# Reshaping a Two-Helix Binder for a Rubrerythrin-Type Domain

The surface covered here is a helical face of the target with a greasy strip of leucines along its middle. Charged side chains surround the strip: glutamates and aspartates in some places, lysines and arginines in others. A binder has to fill the strip and also answer each charge around it.

The target is the rubrerythrin diiron-binding domain-containing protein from Desulfuromonas. The binder is an 82-residue minibinder that lays two helices on that face. Every structure and binding outcome below comes from a computer model's prediction, and none has been measured in a laboratory.

Target sequence: MIPHHFFSRCVHIERSIGNLYHHWAQQGSYPEHRRQMWKKLSEDEEGHALEIELASRLALKDESFSATLSFDALDDLCCLVDELFEEVKNNAFSDADAVKIAVDLEAQTTLVHARNALQFTSPRLKKMFQALGHYNHHHLEALAAAYEELFDNPPSALTQLSSL

Starting binder sequence: MKKKKKSKKEKKEEASLIYDLFDELAKTYEEEKKIVREIFDELEKEVGGPSKKLEKMKDKIIDALRSEYVRILRELGDYAAQ

Predicted starting complex, target first:
Amino acid sequence: MIPHHFFSRCVHIERSIGNLYHHWAQQGSYPEHRRQMWKKLSEDEEGHALEIELASRLALKDESFSATLSFDALDDLCCLVDELFEEVKNNAFSDADAVKIAVDLEAQTTLVHARNALQFTSPRLKKMFQALGHYNHHHLEALAAAYEELFDNPPSALTQLSSL
Amino acid sequence: MKKKKKSKKEKKEEASLIYDLFDELAKTYEEEKKIVREIFDELEKEVGGPSKKLEKMKDKIIDALRSEYVRILRELGDYAAQ
Repeated sequence: MIPHHFFSRCVHIERSIGNLYHHWAQQGSYPEHRRQMWKKLSEDEEGHALEIELASRLALKDESFSATLSFDALDDLCCLVDELFEEVKNNAFSDADAVKIAVDLEAQTTLVHARNALQFTSPRLKKMFQALGHYNHHHLEALAAAYEELFDNPPSALTQLSSL
Repeated sequence: MKKKKKSKKEKKEEASLIYDLFDELAKTYEEEKKIVREIFDELEKEVGGPSKKLEKMKDKIIDALRSEYVRILRELGDYAAQ
């Protein structure tokens, strides 16, 4: 039996990141093409949250879903995204700083999704978290393009994740 | 009109069918986005490079695909919560 609070933490992470990207989509000081990038990424995160919510409701109805789970990495990421959103609400962040933060967040969510996929025995849940990791790869491609526009060289985190 | 109570077995079978539908929906959505991106990549090559007008058209189509996907996900989630 997978605890309901595991899925609610996953949903919280996706929605919090989506809210963060939505906030940056509203920043008038950013170039319009950057604001559109943030809008697209924010909408993708809401789709991910809905996917996880659906899986949560189906898992509660299907006792064949099981896994051995660790909450430590998930809780750490929840704390990180909550702290980041508070900081972003209260401070102005440059276009470049927002991109750096997003690269780090996408790298960390990729690791969490990969860990979740490995822990599940359910093929459906493994496949879902593997697909969420694939979505993070697409986000990192968009962020790499933004990073190249803002900086001369890609960051080490982007280089490491693109080799996976 | 009173709705029949579903047995534990019927609820489990229904959850499995919903999961299969979700899986197919997600695959279809990703394939549709991929095709749209490929079409616009080819259009950009024919016009000699990036175009704000083409990008805007691509964005509108992707947004429509996303909106439909999210709508169906929300409906499936609401149904599954009953």

In the starting model, the binder's first helix places Tyr19 and Phe22 near target residues Leu58, Glu51 and Leu54, while Asp20 pairs with target Arg124 and Asp23 with target Lys127. The second helix sets Val70 and Leu73 against target Leu50, and Arg66 pairs with target Glu43 and Asp44. Each variant below changes the working design, meaning the best one so far.

## F22I + D63N

Quick sanity check on F22I + D63N: gain, loss, or wash? Phe22, on the first helix, lies against target Glu51 and Leu54. Asp63, on the second, sits near target Glu43, a neighbor of the same charge.

Prediction: Loss, and a large one. The model no longer settles on a trustworthy placement for this variant, so there are no new contacts to read. Isoleucine is smaller than phenylalanine and lacks its ring, which may leave the leucine strip poorly filled. The mutations come together, though, so neither can be blamed alone. The working design stays as it was.

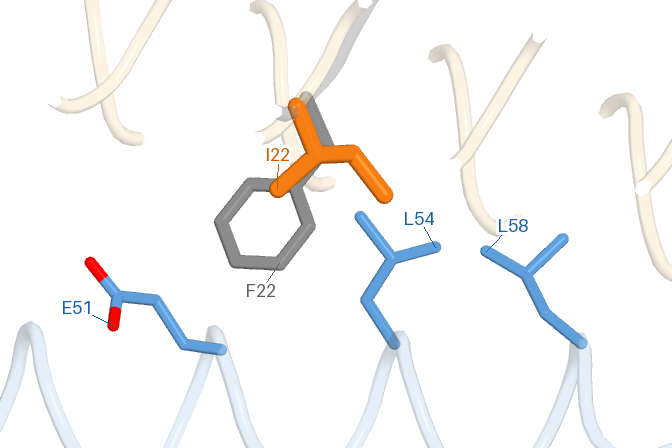
Close-up of F22I, with the old side chain in gray, the new one in orange and target residues Glu51, Leu54 and Leu58 in blue. These views use one predicted model apiece and draw its polar contacts as dashes; a bond that most other predictions lack is treated as absent in the text.

## D20G

I'm worried D20G might wreck binding. Should I be? Asp20 sits mid-way along the first helix and forms a salt bridge with target Arg124. Glycine has no side chain to offer.

Prediction: Yes, binding is expected to worsen by a wide margin. The model again finds no dependable pose. The likely reason is that nothing is left at this position to answer the positive charge of Arg124. D20G is not carried forward.

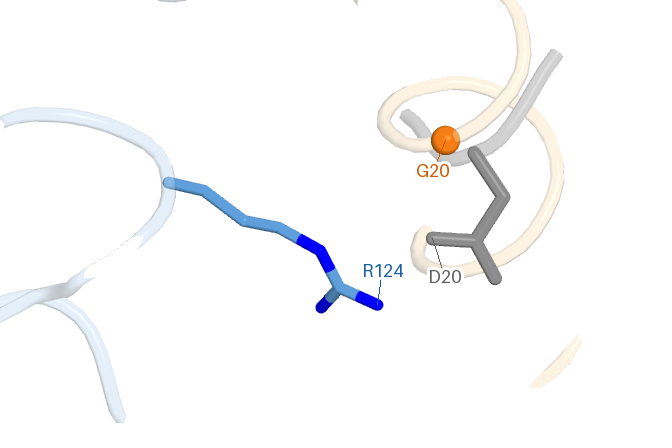
Close-up of D20G laid onto the earlier design's pose, with target residue Arg124.

## K11N

Does K11N make this binder a better binder? Lys11, near the start of the first helix, has no steady contact with the target in the working design.

Prediction: Yes, a far better one. Asn11 now rests against target Lys61. Nearby, binder Lys6 comes close to the same lysine, an unhelpful pairing of like charges, and Leu76 loses its contact with target Leu54. The gain probably reflects swapping a positive side chain for a short, neutral, polar one beside a positive target residue. K11N joins the working design.

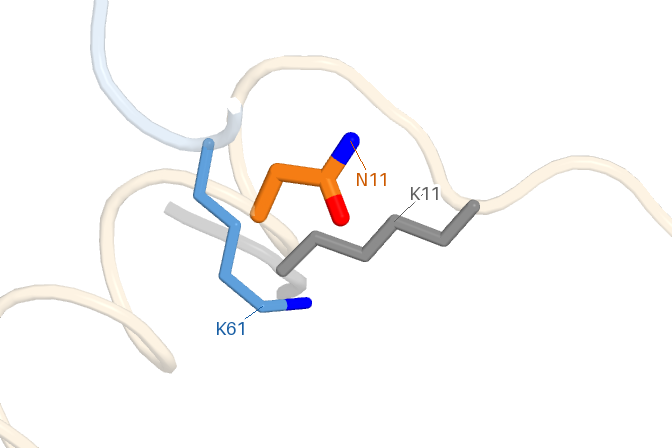
Close-up of K11N, with target residue Lys61.

## D59N

Quick sanity check on D59N: gain, loss, or wash? Asp59, on the second helix, touches target Lys40 and forms a salt bridge with it. Asparagine has a similar shape but no charge.

Prediction: Loss. Asn59 still touches Lys40, but the salt bridge is gone. Since size barely changes, the missing negative charge is the likely cause. The working design keeps Asp59.

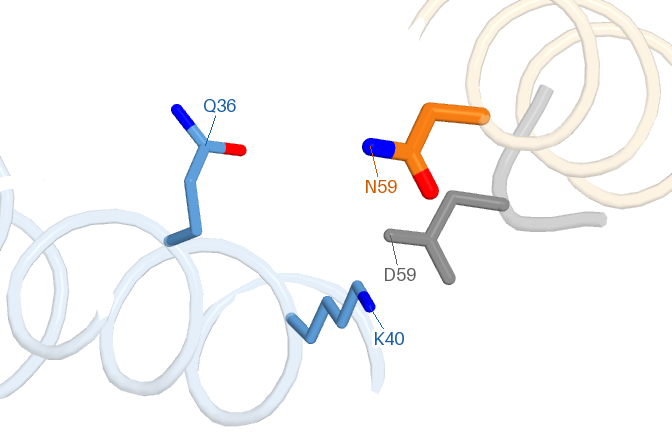
Close-up of D59N, with target residues Gln36 and Lys40.

## A26K

I'm worried A26K might wreck binding. Should I be? Ala26, on the first helix, makes no steady contact with the target, and lysine brings both length and positive charge.

Prediction: No, it seems to leave binding about where it was. Lys26 reaches target Glu51, forming a salt bridge, and also lies against target Tyr135. Binder Glu14 and Ala15 pick up contacts with target Lys61 and Asp62. These additions look favorable, yet the contacts don't show why they bring no overall gain. The mutation is not kept.

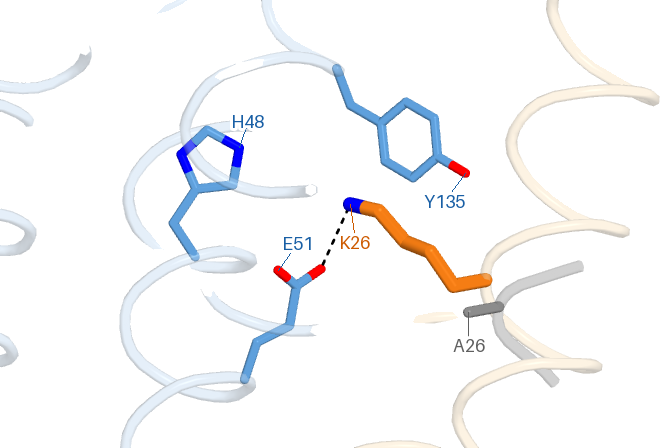
Close-up of A26K, with target residues His48, Glu51 and Tyr135.

## S16A

Does S16A make this binder a better binder? Ser16, on the first helix, hydrogen-bonds to target Arg124. Alanine cannot make that bond through its side chain.

Prediction: No, it's about the same. Ala16 only grazes Arg124, so the hydrogen bond appears to contribute little here, perhaps because Asp20 already supplies the charge that Arg124 needs. Ser16 stays in the working design.

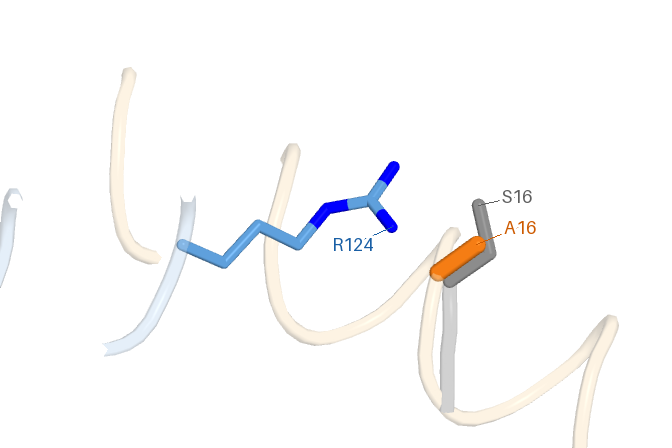
Close-up of S16A, with target residue Arg124.

## K27R + Y69H

Quick sanity check on K27R + Y69H: gain, loss, or wash? Lys27, on the first helix, sits near target Lys127, a like charge. Tyr69, on the second, hydrogen-bonds to target Glu51.

Prediction: Loss. Arg27 has no steady contact, so the crowding of like charges eases, but His69 makes only slight contact with Glu51 and the hydrogen bond disappears. That lost bond is a plausible cause, though the paired mutations cannot be separated. Neither is carried forward.

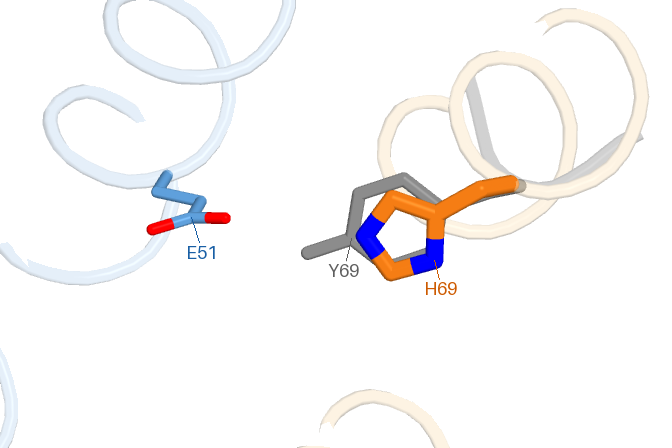
Close-up of Y69H, with target residue Glu51.

## E30Q

I'm worried E30Q might wreck binding. Should I be? Glu30, on the first helix, makes light contact with target Tyr135. Glutamine is nearly the same size but neutral.

Prediction: Yes, binding is predicted to worsen. Oddly, Gln30 sits more firmly against Tyr135 than Glu30 did. The contacts therefore don't explain the loss, and it is safer to leave the cause open. The working design retains Glu30.

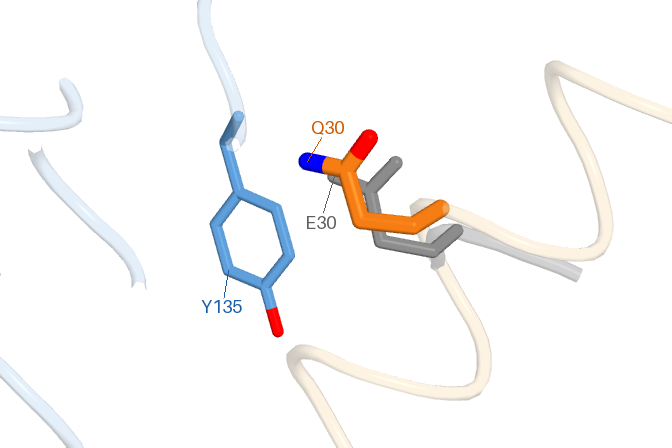
Close-up of E30Q, with target residue Tyr135.

## V70T

Does V70T make this binder a better binder? Val70, on the second helix, lies against target Leu50, one of the greasy residues in the central strip. Threonine is similar in size but carries a polar hydroxyl group.

Prediction: No, a far worse one. Thr70 makes only faint contact with target Gly47 and Leu50. Because the two side chains are so alike in size, the likely problem is polarity placed against a greasy neighbor. Val70 remains.

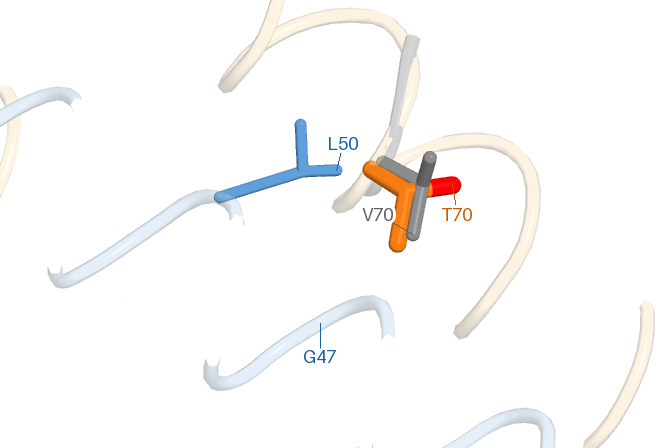
Close-up of V70T, with target residues Gly47 and Leu50.

## D20T + Q82M

Quick sanity check on D20T + Q82M: gain, loss, or wash? Asp20 holds its salt bridge with target Arg124. Gln82, at the binder's very end, hydrogen-bonds to target Lys61 through its backbone.

Prediction: Loss, and a large one. Thr20 has no steady contact, and Met82 merely brushes Lys61. Ala15 gains a contact with target Asp62, which doesn't make up the difference. Losing the negative charge at position 20 is a likely contributor, but this variant alone cannot apportion the damage. The working design is unchanged.

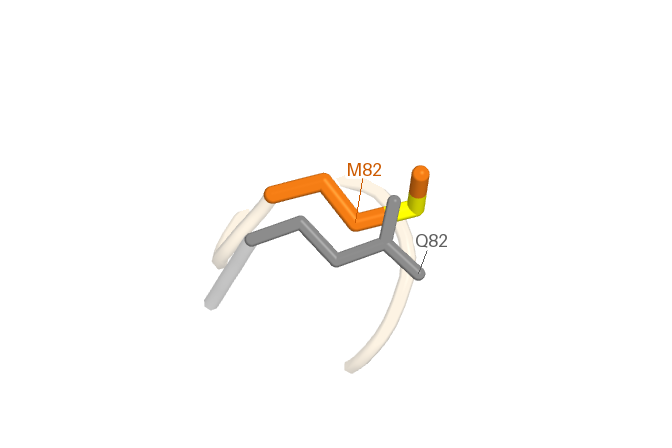
Close-up of Q82M; no target residue is close enough to be drawn.

## G77Y + A80Y

I'm worried G77Y + A80Y might wreck binding. Should I be? Both positions lie near the end of the second helix. Gly77 lightly touches target Leu54 and Arg57, and Ala80 rests against Arg57. Tyrosine is far bulkier than either.

Prediction: Yes, binding is expected to worsen greatly. The model offers no reliable pose. Two large rings probably don't fit where the helix runs close to the target, though which one does more harm is unknown. Both small residues stay.

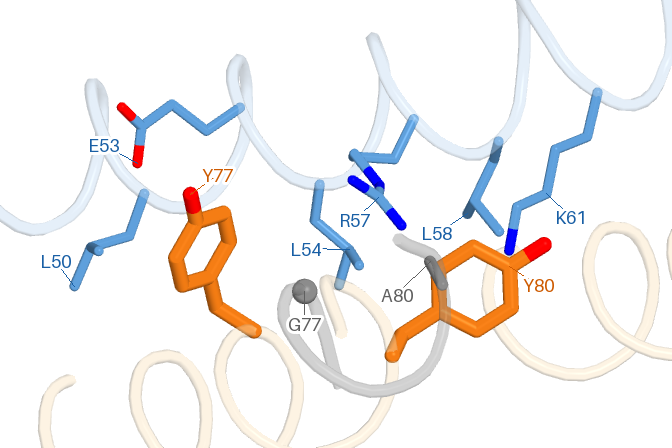
Close-up of G77Y and A80Y, with target residues Leu50, Glu53, Leu54, Arg57, Leu58 and Lys61.

## Y19I

Does Y19I make this binder a better binder? Tyr19, on the first helix, lies against target Leu58, Arg124 and Met128. Isoleucine is greasy too, but smaller and without a ring.

Prediction: No, a far worse one. Ile19 keeps Leu58 and Arg124 but loses Met128. That single lost contact seems small beside the size of the drop; the missing breadth of an aromatic ring may account for more of it. Tyr19 stays.

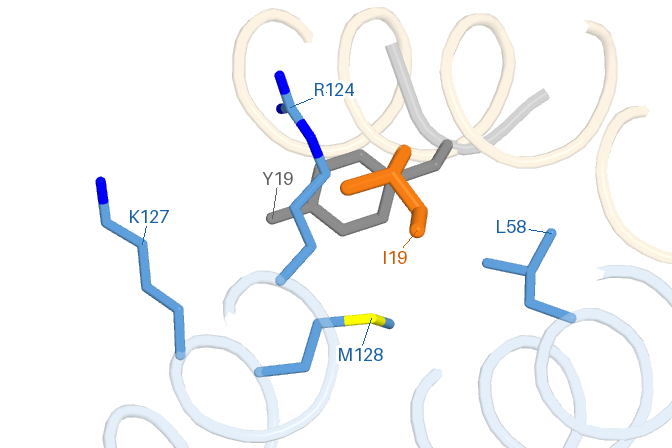
Close-up of Y19I, with target residues Leu58, Arg124, Lys127 and Met128.

## D20E

Quick sanity check on D20E: gain, loss, or wash? Asp20 pairs with target Arg124, and glutamate carries the same charge on a longer side chain.

Prediction: Loss. Glu20 finds no steady contact, and the salt bridge vanishes. Charge alone seems insufficient here; the extra length probably suits the position poorly. Asp20 is retained.

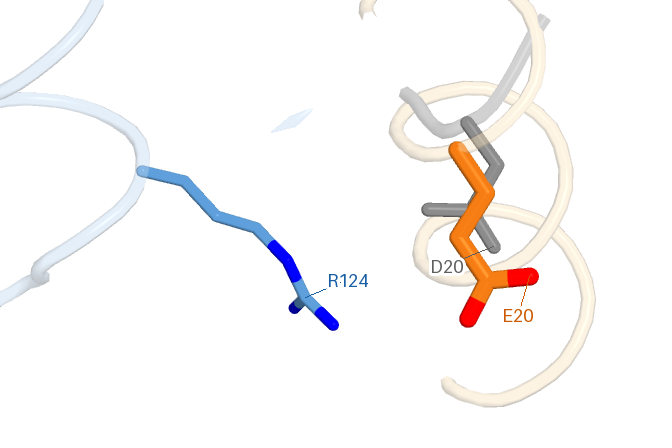
Close-up of D20E, with target residue Arg124.

## Y19W + D23F

I'm worried Y19W + D23F might wreck binding. Should I be? Tyr19 covers target Leu58, Arg124 and Met128. Asp23, one helical turn on, forms a salt bridge with target Lys127, which D23F gives up.

Prediction: No, it should enhance it. Trp19 keeps the old contacts, adds target Ala55 and Leu125, and hydrogen-bonds to target Asp62. Phe23 lies against Arg124, Lys127 and Met128. Larger aromatic surface plausibly outweighs the lost salt bridge, but the two mutations are not tested apart. Both enter the working design, alongside K11N.

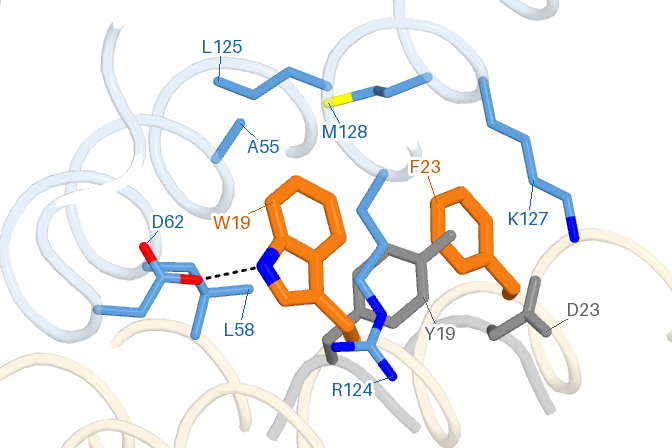
Close-up of Y19W and D23F, with target residues Ala55, Leu58, Asp62, Arg124, Leu125, Lys127 and Met128.

## N11Q

Does N11Q make this binder a better binder? Asn11 rests against target Lys61, and binder Glu14 forms a salt bridge with that same lysine. Glutamine keeps the chemistry but is longer.

Prediction: No, a worse one. Gln11 hardly meets Lys61, and Glu14 loses its contact and salt bridge there. Ala80 gains a backbone hydrogen bond to Lys61, without rescuing the variant. The longer side chain probably fits less well beside Lys61. Asn11 stays.

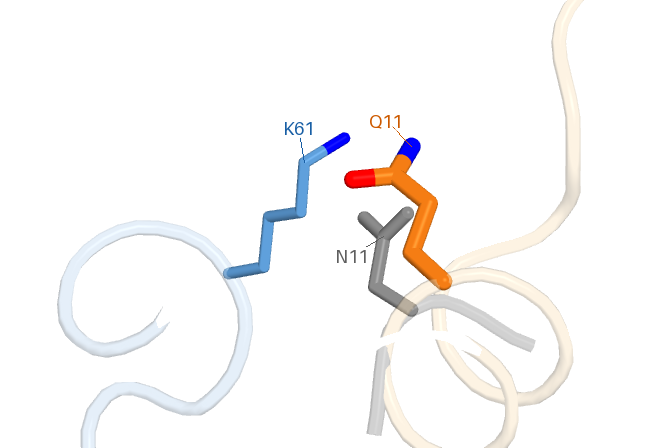
Close-up of N11Q, with target residue Lys61.

## The best design overall

The best design carries K11N + Y19W + D23F, and is predicted to bind far better than the starting one.

Final binder sequence: MKKKKKSKKENKEEASLIWDLFFELAKTYEEEKKIVREIFDELEKEVGGPSKKLEKMKDKIIDALRSEYVRILRELGDYAAQ

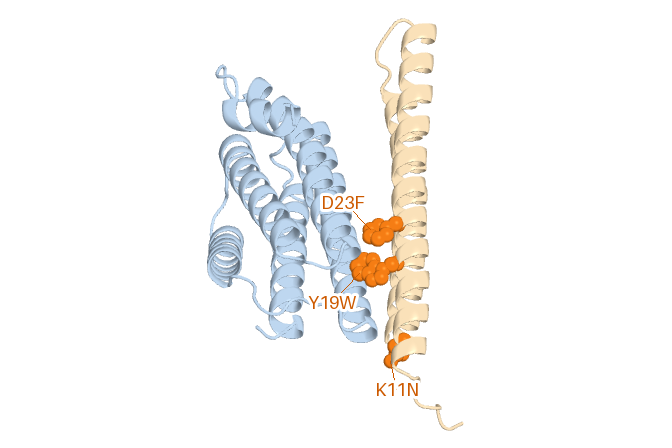
The whole final complex, with the target in pale blue, the binder in pale orange and the side chains that differ from the start shown as orange spheres.

## What this target wants from a binder

The predictions favor a broad aromatic at position 19, over target Leu58, Arg124 and Met128. Isoleucine there costs a great deal; tryptophan does well, though only in company with Phe23, so its own share is unknown. Position 20 wants aspartate specifically, for Arg124: removing the side chain or lengthening it is predicted to hurt.

Beside target Lys61, position 11 favors a short, neutral, polar residue, with asparagine ahead of both lysine and glutamine. On the second helix, Val70 should stay greasy against Leu50, and Asp59 should keep its negative charge for Lys40.

Some lessons are softer. Keeping Phe22, Tyr69 and the small Gly77 and Ala80 looks prudent, but each was changed only alongside another residue. Glu30 is also best kept, for reasons the contacts don't reveal. Positions 16 and 26 appear tolerant, at least for the single changes tried.

What to avoid, then, is polarity against the leucine strip, bulk where the second helix runs close, and the assumption that an added contact means tighter predicted binding.